Nanobody edits at a strand and helix surface of dodecin

The surface of dodecin that this nanobody covers consists of beta strands and the flank of a neighbouring helix, and it mixes hydrophobic side chains with charged ones. Every structure and binding effect described here comes from computation, and none has been measured.

Target sequence: MAVLKVIEVLSNSDKSWEDATKKAVKEASKTVKNIRSVYVQDQSAIVNGDDVTEFRVALKLTFEVK

Starting nanobody sequence: QVQLQESGGGLVQAGGSLRLSCAASGSTSGLLYMGWYRQAPGKEREQVAGITYNGRTYYADSVKGRFTISRDNDTVYLQMNSLKPEDTAVYYCAAAEFFLSFPYTEYDYWGQGTQVTVSS

Predicted structure:
Amino acid sequence: MAVLKVIEVLSNSDKSWEDATKKAVKEASKTVKNIRSVYVQDQSAIVNGDDVTEFRVALKLTFEVK
Amino acid sequence: QVQLQESGGGLVQAGGSLRLSCAASGSTSGLLYMGWYRQAPGKEREQVAGITYNGRTYYADSVKGRFTISRDNDTVYLQMNSLKPEDTAVYYCAAAEFFLSFPYTEYDYWGQGTQVTVSS
Repeated sequence: MAVLKVIEVLSNSDKSWEDATKKAVKEASKTVKNIRSVYVQDQSAIVNGDDVTEFRVALKLTFEVK
Repeated sequence: QVQLQESGGGLVQAGGSLRLSCAASGSTSGLLYMGWYRQAPGKEREQVAGITYNGRTYYADSVKGRFTISRDNDTVYLQMNSLKPEDTAVYYCAAAEFFLSFPYTEYDYWGQGTQVTVSS
């Protein structure tokens, strides 16, 4: 019997929200195994001058225990 | 690089209050989570409180209702009320550029610590 667990993950990137999400899964995989899906709860960005300089994501990450 | 500087520690009588501050400087825009740990002599370091960039908070059961974490830009505060001798410890500010929720939380940067001593 497989058990699914969900954790919150916060990540950022200087390139894009997609990059921040990919990076989050890669980094989380060092700590939790069998990641199955990610839900993007929030996207936000930091603006300096006229430029977006940081892309932030808040994620719910689902992984399988066993 | 990020530097964290704690302040506000000291000696206080049981039942009293202290307010700790942690000022972050350097490349702080990447910080997504900041928090406080404490370590009493002969004990392991334990999480006390944390706050995310979007305002969500965490508190250890031992301090709920007595301690309040808040943030103003790059400074994080810990208001400690109704202090007990058991709260005596070195309090460390910590910050993370990548956040995993409890129990997987890890921190990238640590302050040098500030002593809090609660006399009976």

Numbering runs sequentially along each chain, without an antibody numbering scheme. At the start, the binder's CDR3 loop pairs with the target strand carrying Glu8 and Leu10 and reaches toward the helix, while CDR1 and CDR2 lie around target Leu10, Asn12 and Arg56. All edits are in the binder. Each variant is built from and compared with the reference, the best design up to that point.

The variant with p.Ser29Ala, p.Gly30Leu and p.Ser101Arg is predicted to bind far worse than the starting design. In CDR1, Ser29 and Gly30 make backbone hydrogen bonds with target Arg56 and Asn12, and in CDR3, Ser101 hydrogen bonds to the backbone of target Glu8. Leucine and arginine add bulk at these close approaches, but the variant has no reliable placement, so the cause is unresolved.

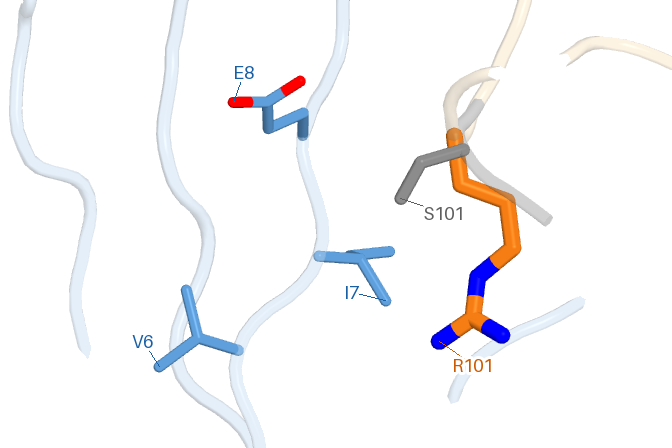
The p.Ser101Arg edit near target Val6, Ile7 and Glu8, with the old side chain gray, the new one orange and target residues blue. The close-ups each come from a single predicted structure, whose polar contacts are dashed; the text counts only contacts that most of the models share.

Pairing p.Gly30Arg with p.Leu31Ile in CDR1 is expected to help, and this variant becomes the reference. Arg30 keeps the backbone hydrogen bond to target Asn12, adds further hydrogen bonding there and forms a salt bridge with target Glu54. Ile31, like the leucine before it, only grazes target Arg56. The contacts suggest that arginine suits this polar, acidic patch, though the edits are not tested apart. Elsewhere, binder Leu100 and Tyr104 lose contact with target Thr31, and Tyr104 also leaves target Ile7.

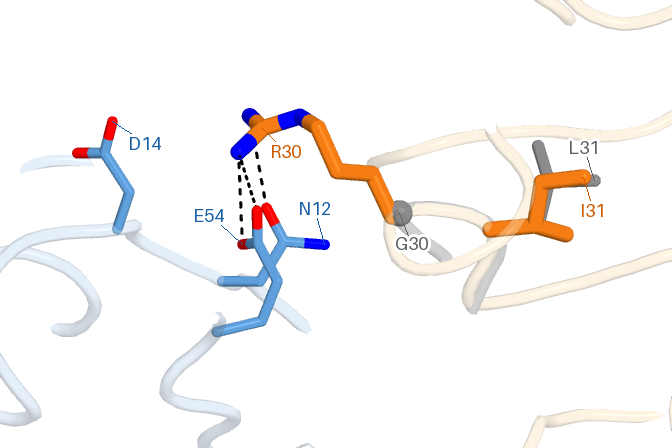
The p.Gly30Arg and p.Leu31Ile edits with target Asn12, Asp14 and Glu54.

With p.Arg30Met, p.Ile31Gln and p.Phe98Tyr, the nanobody is much less likely to bind, by the model. Methionine cannot form the salt bridge to target Glu54. Tyrosine adds a hydroxyl to a CDR3 ring that nestles among target Val9, Ser11, Ala24, Glu27 and Ala28, between strand and helix. Either could be costly, but no dependable complex emerges to show which.

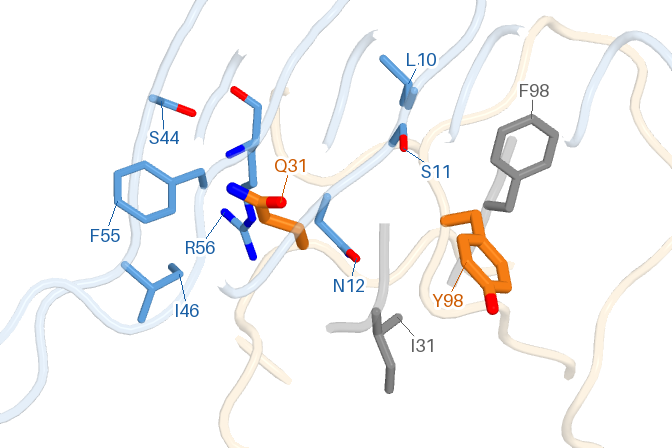
The p.Phe98Tyr and p.Ile31Gln edits, laid onto the earlier design's pose, with target Leu10, Ser11, Asn12 and Arg56.

Combining p.Thr52Lys, p.Phe98Pro and p.Phe99Tyr is expected to hurt badly, and the model cannot place the binder with confidence. In the reference, Thr52 of CDR2 and Phe99 both rest against target Leu10, and Phe99 also pairs with its backbone. Lysine brings charge to that hydrophobic spot, while proline removes the ring at 98 and restricts the loop backbone. Both are plausible liabilities.

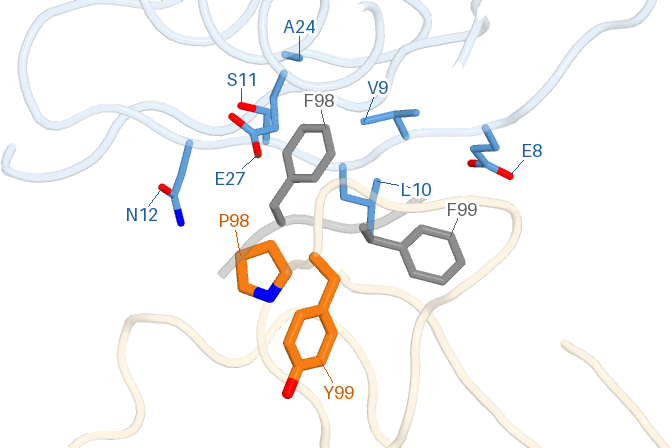
The p.Phe98Pro and p.Phe99Tyr edits with target Val9, Leu10, Ala24 and Glu27.

On its own, p.Phe102Trp in CDR3 is predicted to bind worse. Phe102 lies against target Ile7, whereas the tryptophan finds no lasting contact. Binder Leu100 also trades target Val9 for Ile7 and Thr31, suggesting that the larger ring unsettles the loop in this background.

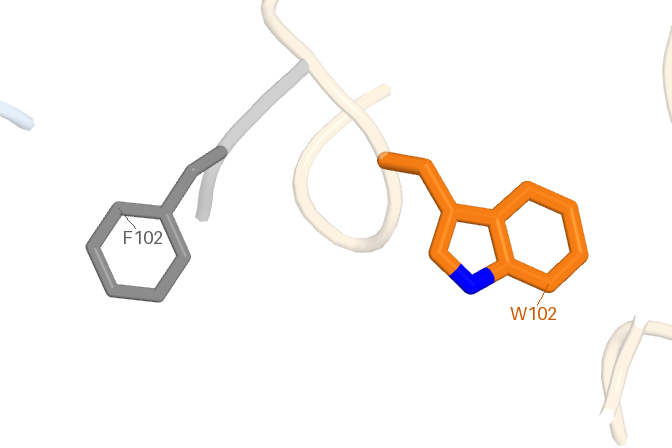
The p.Phe102Trp edit, with the old binder laid onto the new pose and no target residue near enough to draw.

A variant carrying p.Ser29Pro, p.Tyr53His and p.Phe99Trp is less likely to bind, by the model. Proline loses the backbone hydrogen bond to target Arg56. In CDR2, the smaller His53 keeps the tyrosine's contact with target Arg56 but lets go of Leu10. Trp99 preserves the strand pairing and also touches target Glu8. Binder Arg30 swaps its salt bridge from target Glu54 to Asp14 and loses its backbone bond to Asn12, which binder Leu32 also leaves. A new hydrogen bond from binder Asn54 to target Asp42 apparently does not compensate.

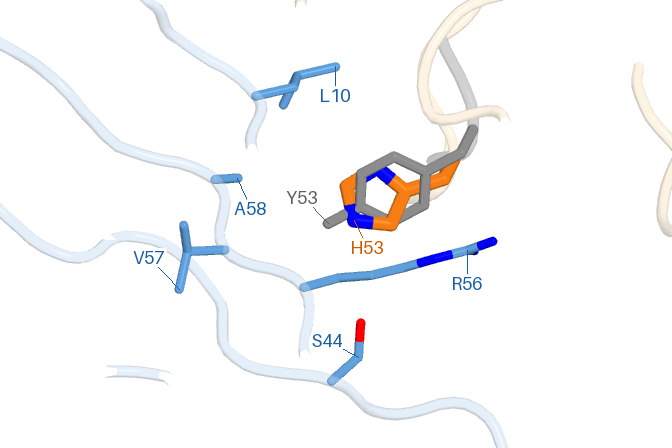
The p.Tyr53His edit with target Leu10, Ser44, Arg56 and Ala58.

Together, p.Asn54Thr, p.Phe98Lys and p.Phe99Glu are predicted to bind far worse, with no trustworthy docking. Asn54 in CDR2 only brushes target Leu10 and Ala58, so it has little contact to lose. The likelier problem is replacing both aromatic rings with charged side chains on a largely nonpolar surface.

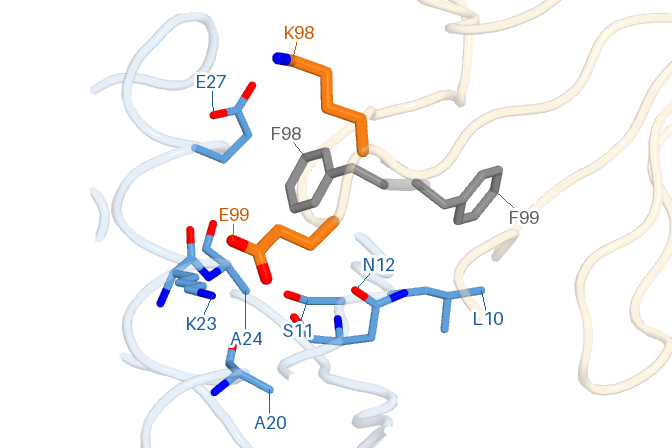
The p.Phe99Glu and p.Phe98Lys edits, laid onto the earlier design's pose, with target Leu10, Lys23, Ala24 and Glu27.

The set p.Arg30Thr, p.Tyr53Phe and p.Phe99Pro is expected to hurt greatly. Threonine cannot bridge to target Glu54, and proline lacks the amide hydrogen used in strand pairing, which may disrupt the link to target Leu10. Position 53 loses only a hydroxyl. The binder's position is too uncertain to separate these effects.

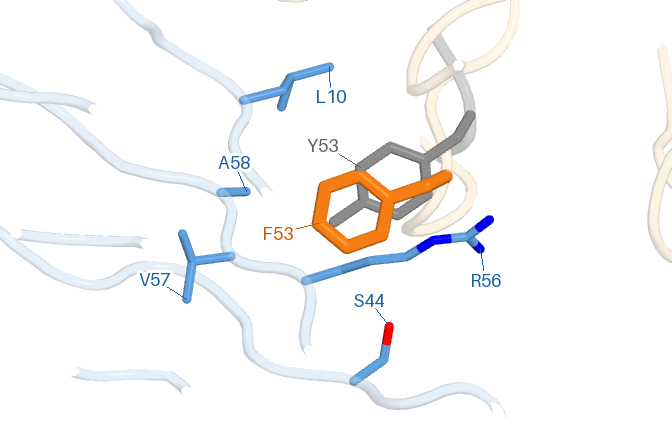
The p.Tyr53Phe edit with target Leu10, Ser44, Arg56 and Ala58.

Introducing p.Glu106Pro leaves predicted binding about the same, and the reference is unchanged. Neither residue holds a contact with the target, which fits this CDR3 position tolerating the loss of charge and flexibility.

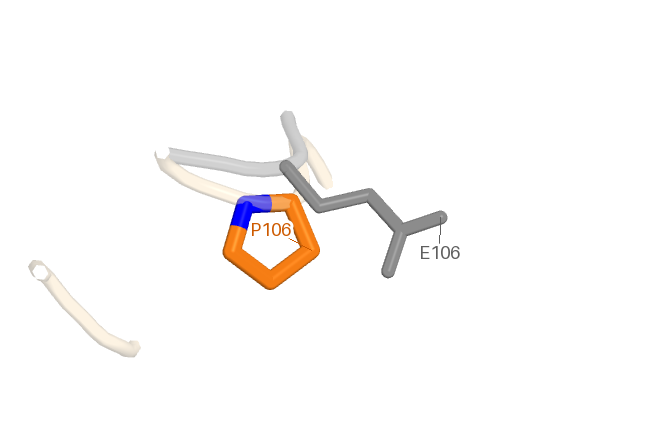
The p.Glu106Pro edit, with no target residue near enough to draw.

The single edit p.Ser101Tyr is predicted to bind far worse. Backbone pairing with target Glu8 survives, but serine's additional hydrogen bond and close fit are gone, and binder Leu100 moves from target Val9 to Thr31. A small hydroxyl can probably reach the strand backbone where one on a long ring cannot.

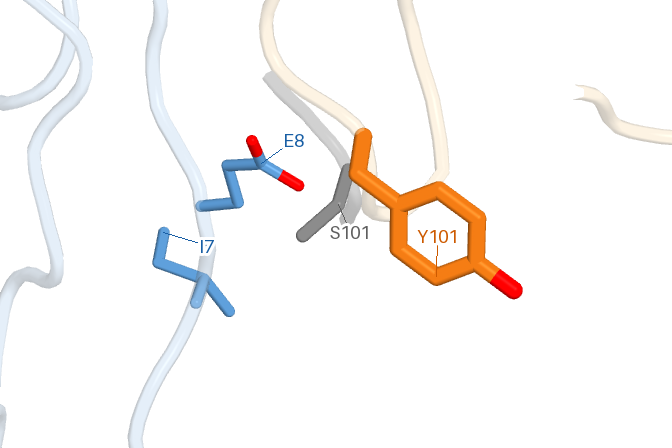
The p.Ser101Tyr edit with target Ile7 and Glu8.

With p.Leu32Pro and p.Thr52Ile, binding is much less likely, by the model, and no credible arrangement appears. Leu32 in CDR1 spans target Leu10, Ser11, Asn12 and Arg56. Proline would shorten that reach and constrain the loop, while isoleucine might crowd target Leu10. Their individual effects are unknown.

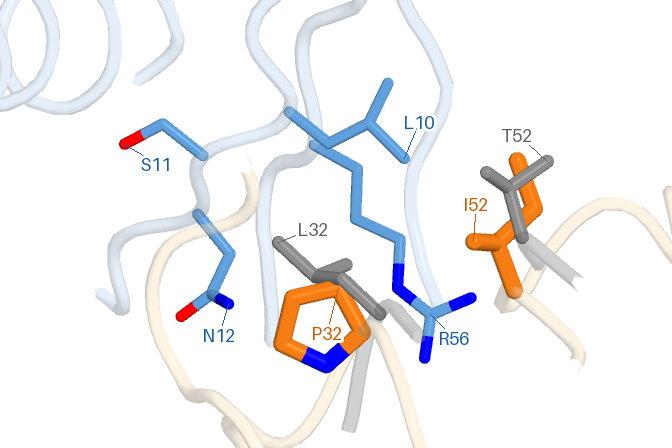
The p.Leu32Pro and p.Thr52Ile edits with target Leu10, Ser11, Asn12 and Arg56.

The variant with p.Asn54Arg, p.Phe102Trp and p.Glu106Pro is predicted to bind better, and all three edits pass into the reference. Arg54 reaches target Asp42 to form a salt bridge and lies against target Ala58. Trp102 now touches target Lys5 and Phe63 as well as Ile7, while Pro106 stays clear. Since the tryptophan alone was unfavorable and the proline neutral, the new charge pair is a reasonable explanation, but the edits may depend on one another.

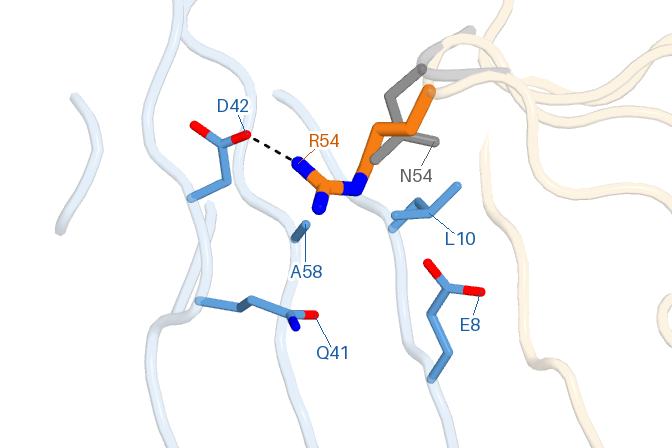
The p.Asn54Arg edit with target Leu10, Gln41, Asp42 and Ala58.

Applying p.Leu32Glu, p.Tyr53Leu and p.Arg54Tyr is expected to hurt severely. The edits put an acid beside hydrophobic target Leu10, remove the ring lying against target Leu10 and Arg56, and give up the charge that pairs with target Asp42. With no convincing complex, none can be singled out.

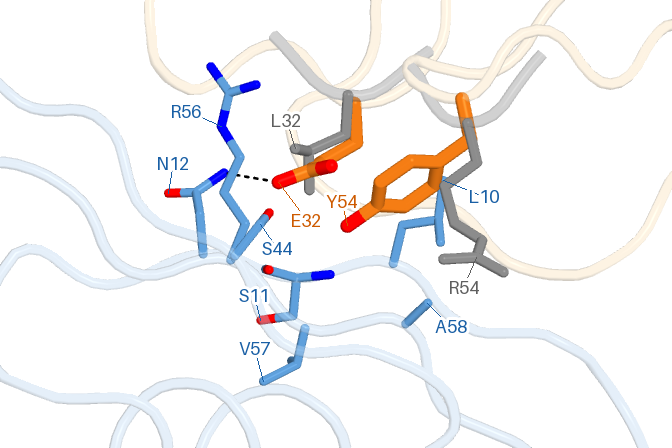
The p.Leu32Glu and p.Arg54Tyr edits with target Leu10, Asn12, Arg56 and Ala58.

The pair p.Tyr53Gln and p.Arg54Tyr is predicted to bind far worse. Gln53 retains contact with target Arg56 but loses Leu10. Tyr54 touches target Leu10 and Ala58 and hydrogen bonds to Ser44, yet the salt bridge to Asp42 is gone. These new contacts seem a poor exchange for the ring at 53 and the charge at 54.

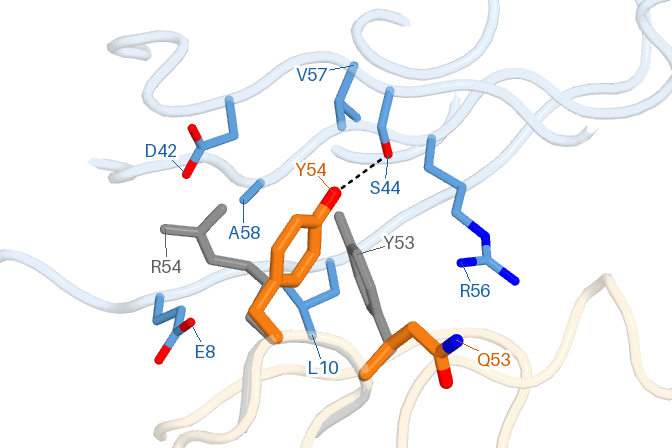
The p.Arg54Tyr and p.Tyr53Gln edits with target Leu10, Asp42, Ser44 and Arg56.

Making p.Tyr104Gly leaves the nanobody more likely to bind, by the model, and this becomes the reference. Tyr104 has no persistent target contact by this stage, and glycine makes none. Its CDR3 neighbours shift, however: Leu100 leaves target Val9, both Leu100 and Trp102 meet target Val32, and Pro103 meets target Thr31. Less bulk or a freer backbone may let the loop settle against the end of the helix.

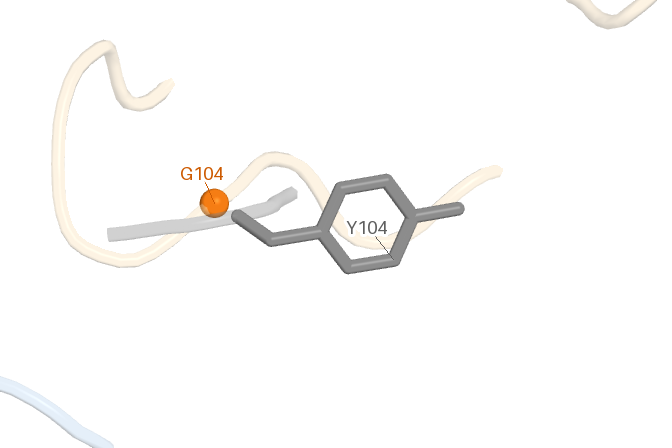
The p.Tyr104Gly edit, with no target residue near enough to draw.

Together, p.Ser101Gly and p.Trp102Phe are expected to hurt. Glycine keeps only the backbone pairing with target Glu8. Phe102 retains target Val32 and Phe63 and adds Ile7 and Thr31. Binder Leu100 gains those same two partners, while Pro103 loses Thr31. Since hydrophobic contact remains ample, the missing serine hydroxyl is the likelier cost, though it is not isolated here.

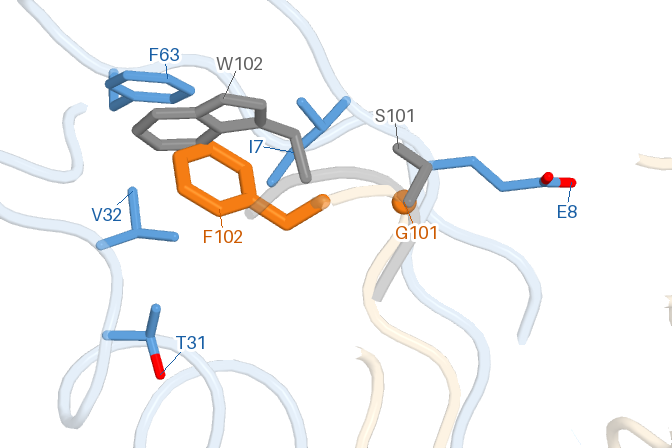
The p.Trp102Phe and p.Ser101Gly edits with target Ile7, Glu8, Thr31, Val32 and Phe63.

A variant with p.Tyr58Asn and p.Phe98Arg is predicted to bind far worse. The shorter Asn58 in CDR2 loses the tyrosine's hydrogen bond to target Glu8. Arg98 only skims target Leu10, Ser11, Asn12 and Glu27, leaving the site between strand and helix unfilled, and binder Leu100 loses target Val32. Binder Arg56 no longer sits near the like charge of target Lys60, but any relief appears outweighed.

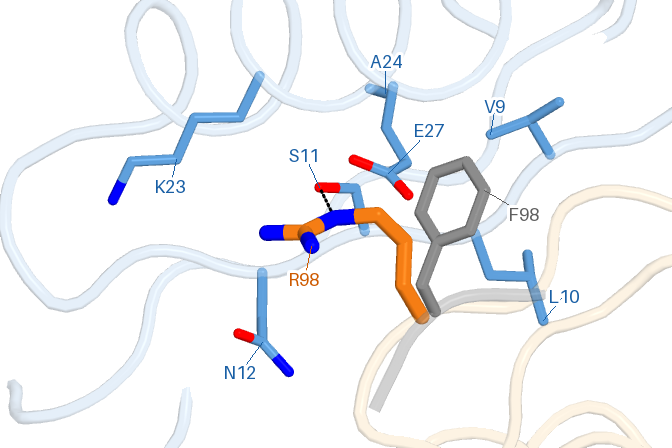
The p.Phe98Arg edit with target Val9, Leu10, Ser11, Asn12 and Glu27.

With p.Phe98His alone, the nanobody is far less likely to bind, by the model. Histidine keeps contact with target Glu27 but loses Val9, Ser11, Ala24 and Ala28, and binder Leu100 again leaves target Val32. A smaller, polar ring seems unable to replace phenylalanine against these mostly nonpolar side chains.

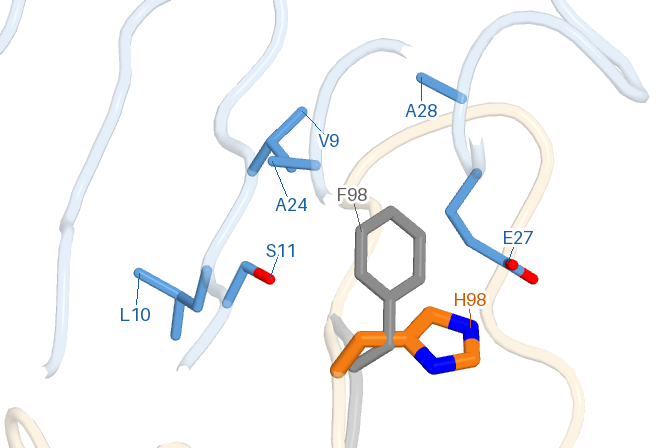
The p.Phe98His edit with target Val9, Ser11, Ala24, Glu27 and Ala28.

The edit p.Ser101Trp is expected to hurt substantially. Even the backbone pairing with target Glu8 disappears. Binder Phe98 loses target Ser11, Phe99 loses Glu8 and Pro103 loses Thr31, although Leu100 gains Ile7. As with tyrosine, a large ring here appears to disturb the loop's fit along the strand.

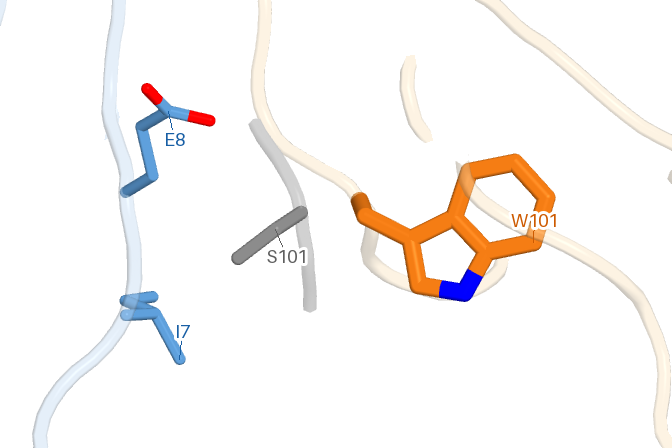
The p.Ser101Trp edit with target Ile7 and Glu8.

The best design overall carries p.Gly30Arg, p.Leu31Ile, p.Asn54Arg, p.Phe102Trp, p.Tyr104Gly and p.Glu106Pro. It is predicted to bind far better than the start, with a confidently modelled interface.

Final nanobody sequence: QVQLQESGGGLVQAGGSLRLSCAASGSTSRILYMGWYRQAPGKEREQVAGITYRGRTYYADSVKGRFTISRDNDTVYLQMNSLKPEDTAVYYCAAAEFFLSWPGTPYDYWGQGTQVTVSS

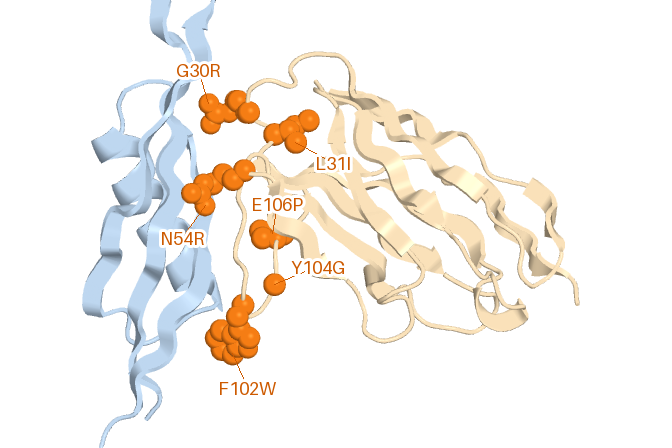
The whole final complex, with the target pale blue, the binder pale orange and side chains that differ from the start as orange spheres.

The predictions favor a binder that pairs its backbone with target Glu8 and Leu10 through positions 101 and 99. Single edits give the clearest guidance: phenylalanine at 98 to fill the site between strand and helix, small hydroxyl-bearing serine at 101, and glycine in preference to tyrosine at 104. Binder Leu100, Trp102 and Pro103 cover the patch formed by target Thr31, Val32 and Phe63, though the value of tryptophan depends on context.

Combined edits support, less directly, arginines at binder positions 30 and 54 facing target Glu54 and Asp42. They also favor keeping binder Leu32, Thr52, Tyr53 and Phe99 around target Leu10, and binder Tyr58 beside target Glu8, which forms a salt bridge with binder Arg56. The changes to avoid, on these predictions, are polar or charged replacements at 98, bulky rings at 101, and combinations that put proline or charge into the contacts around target Leu10.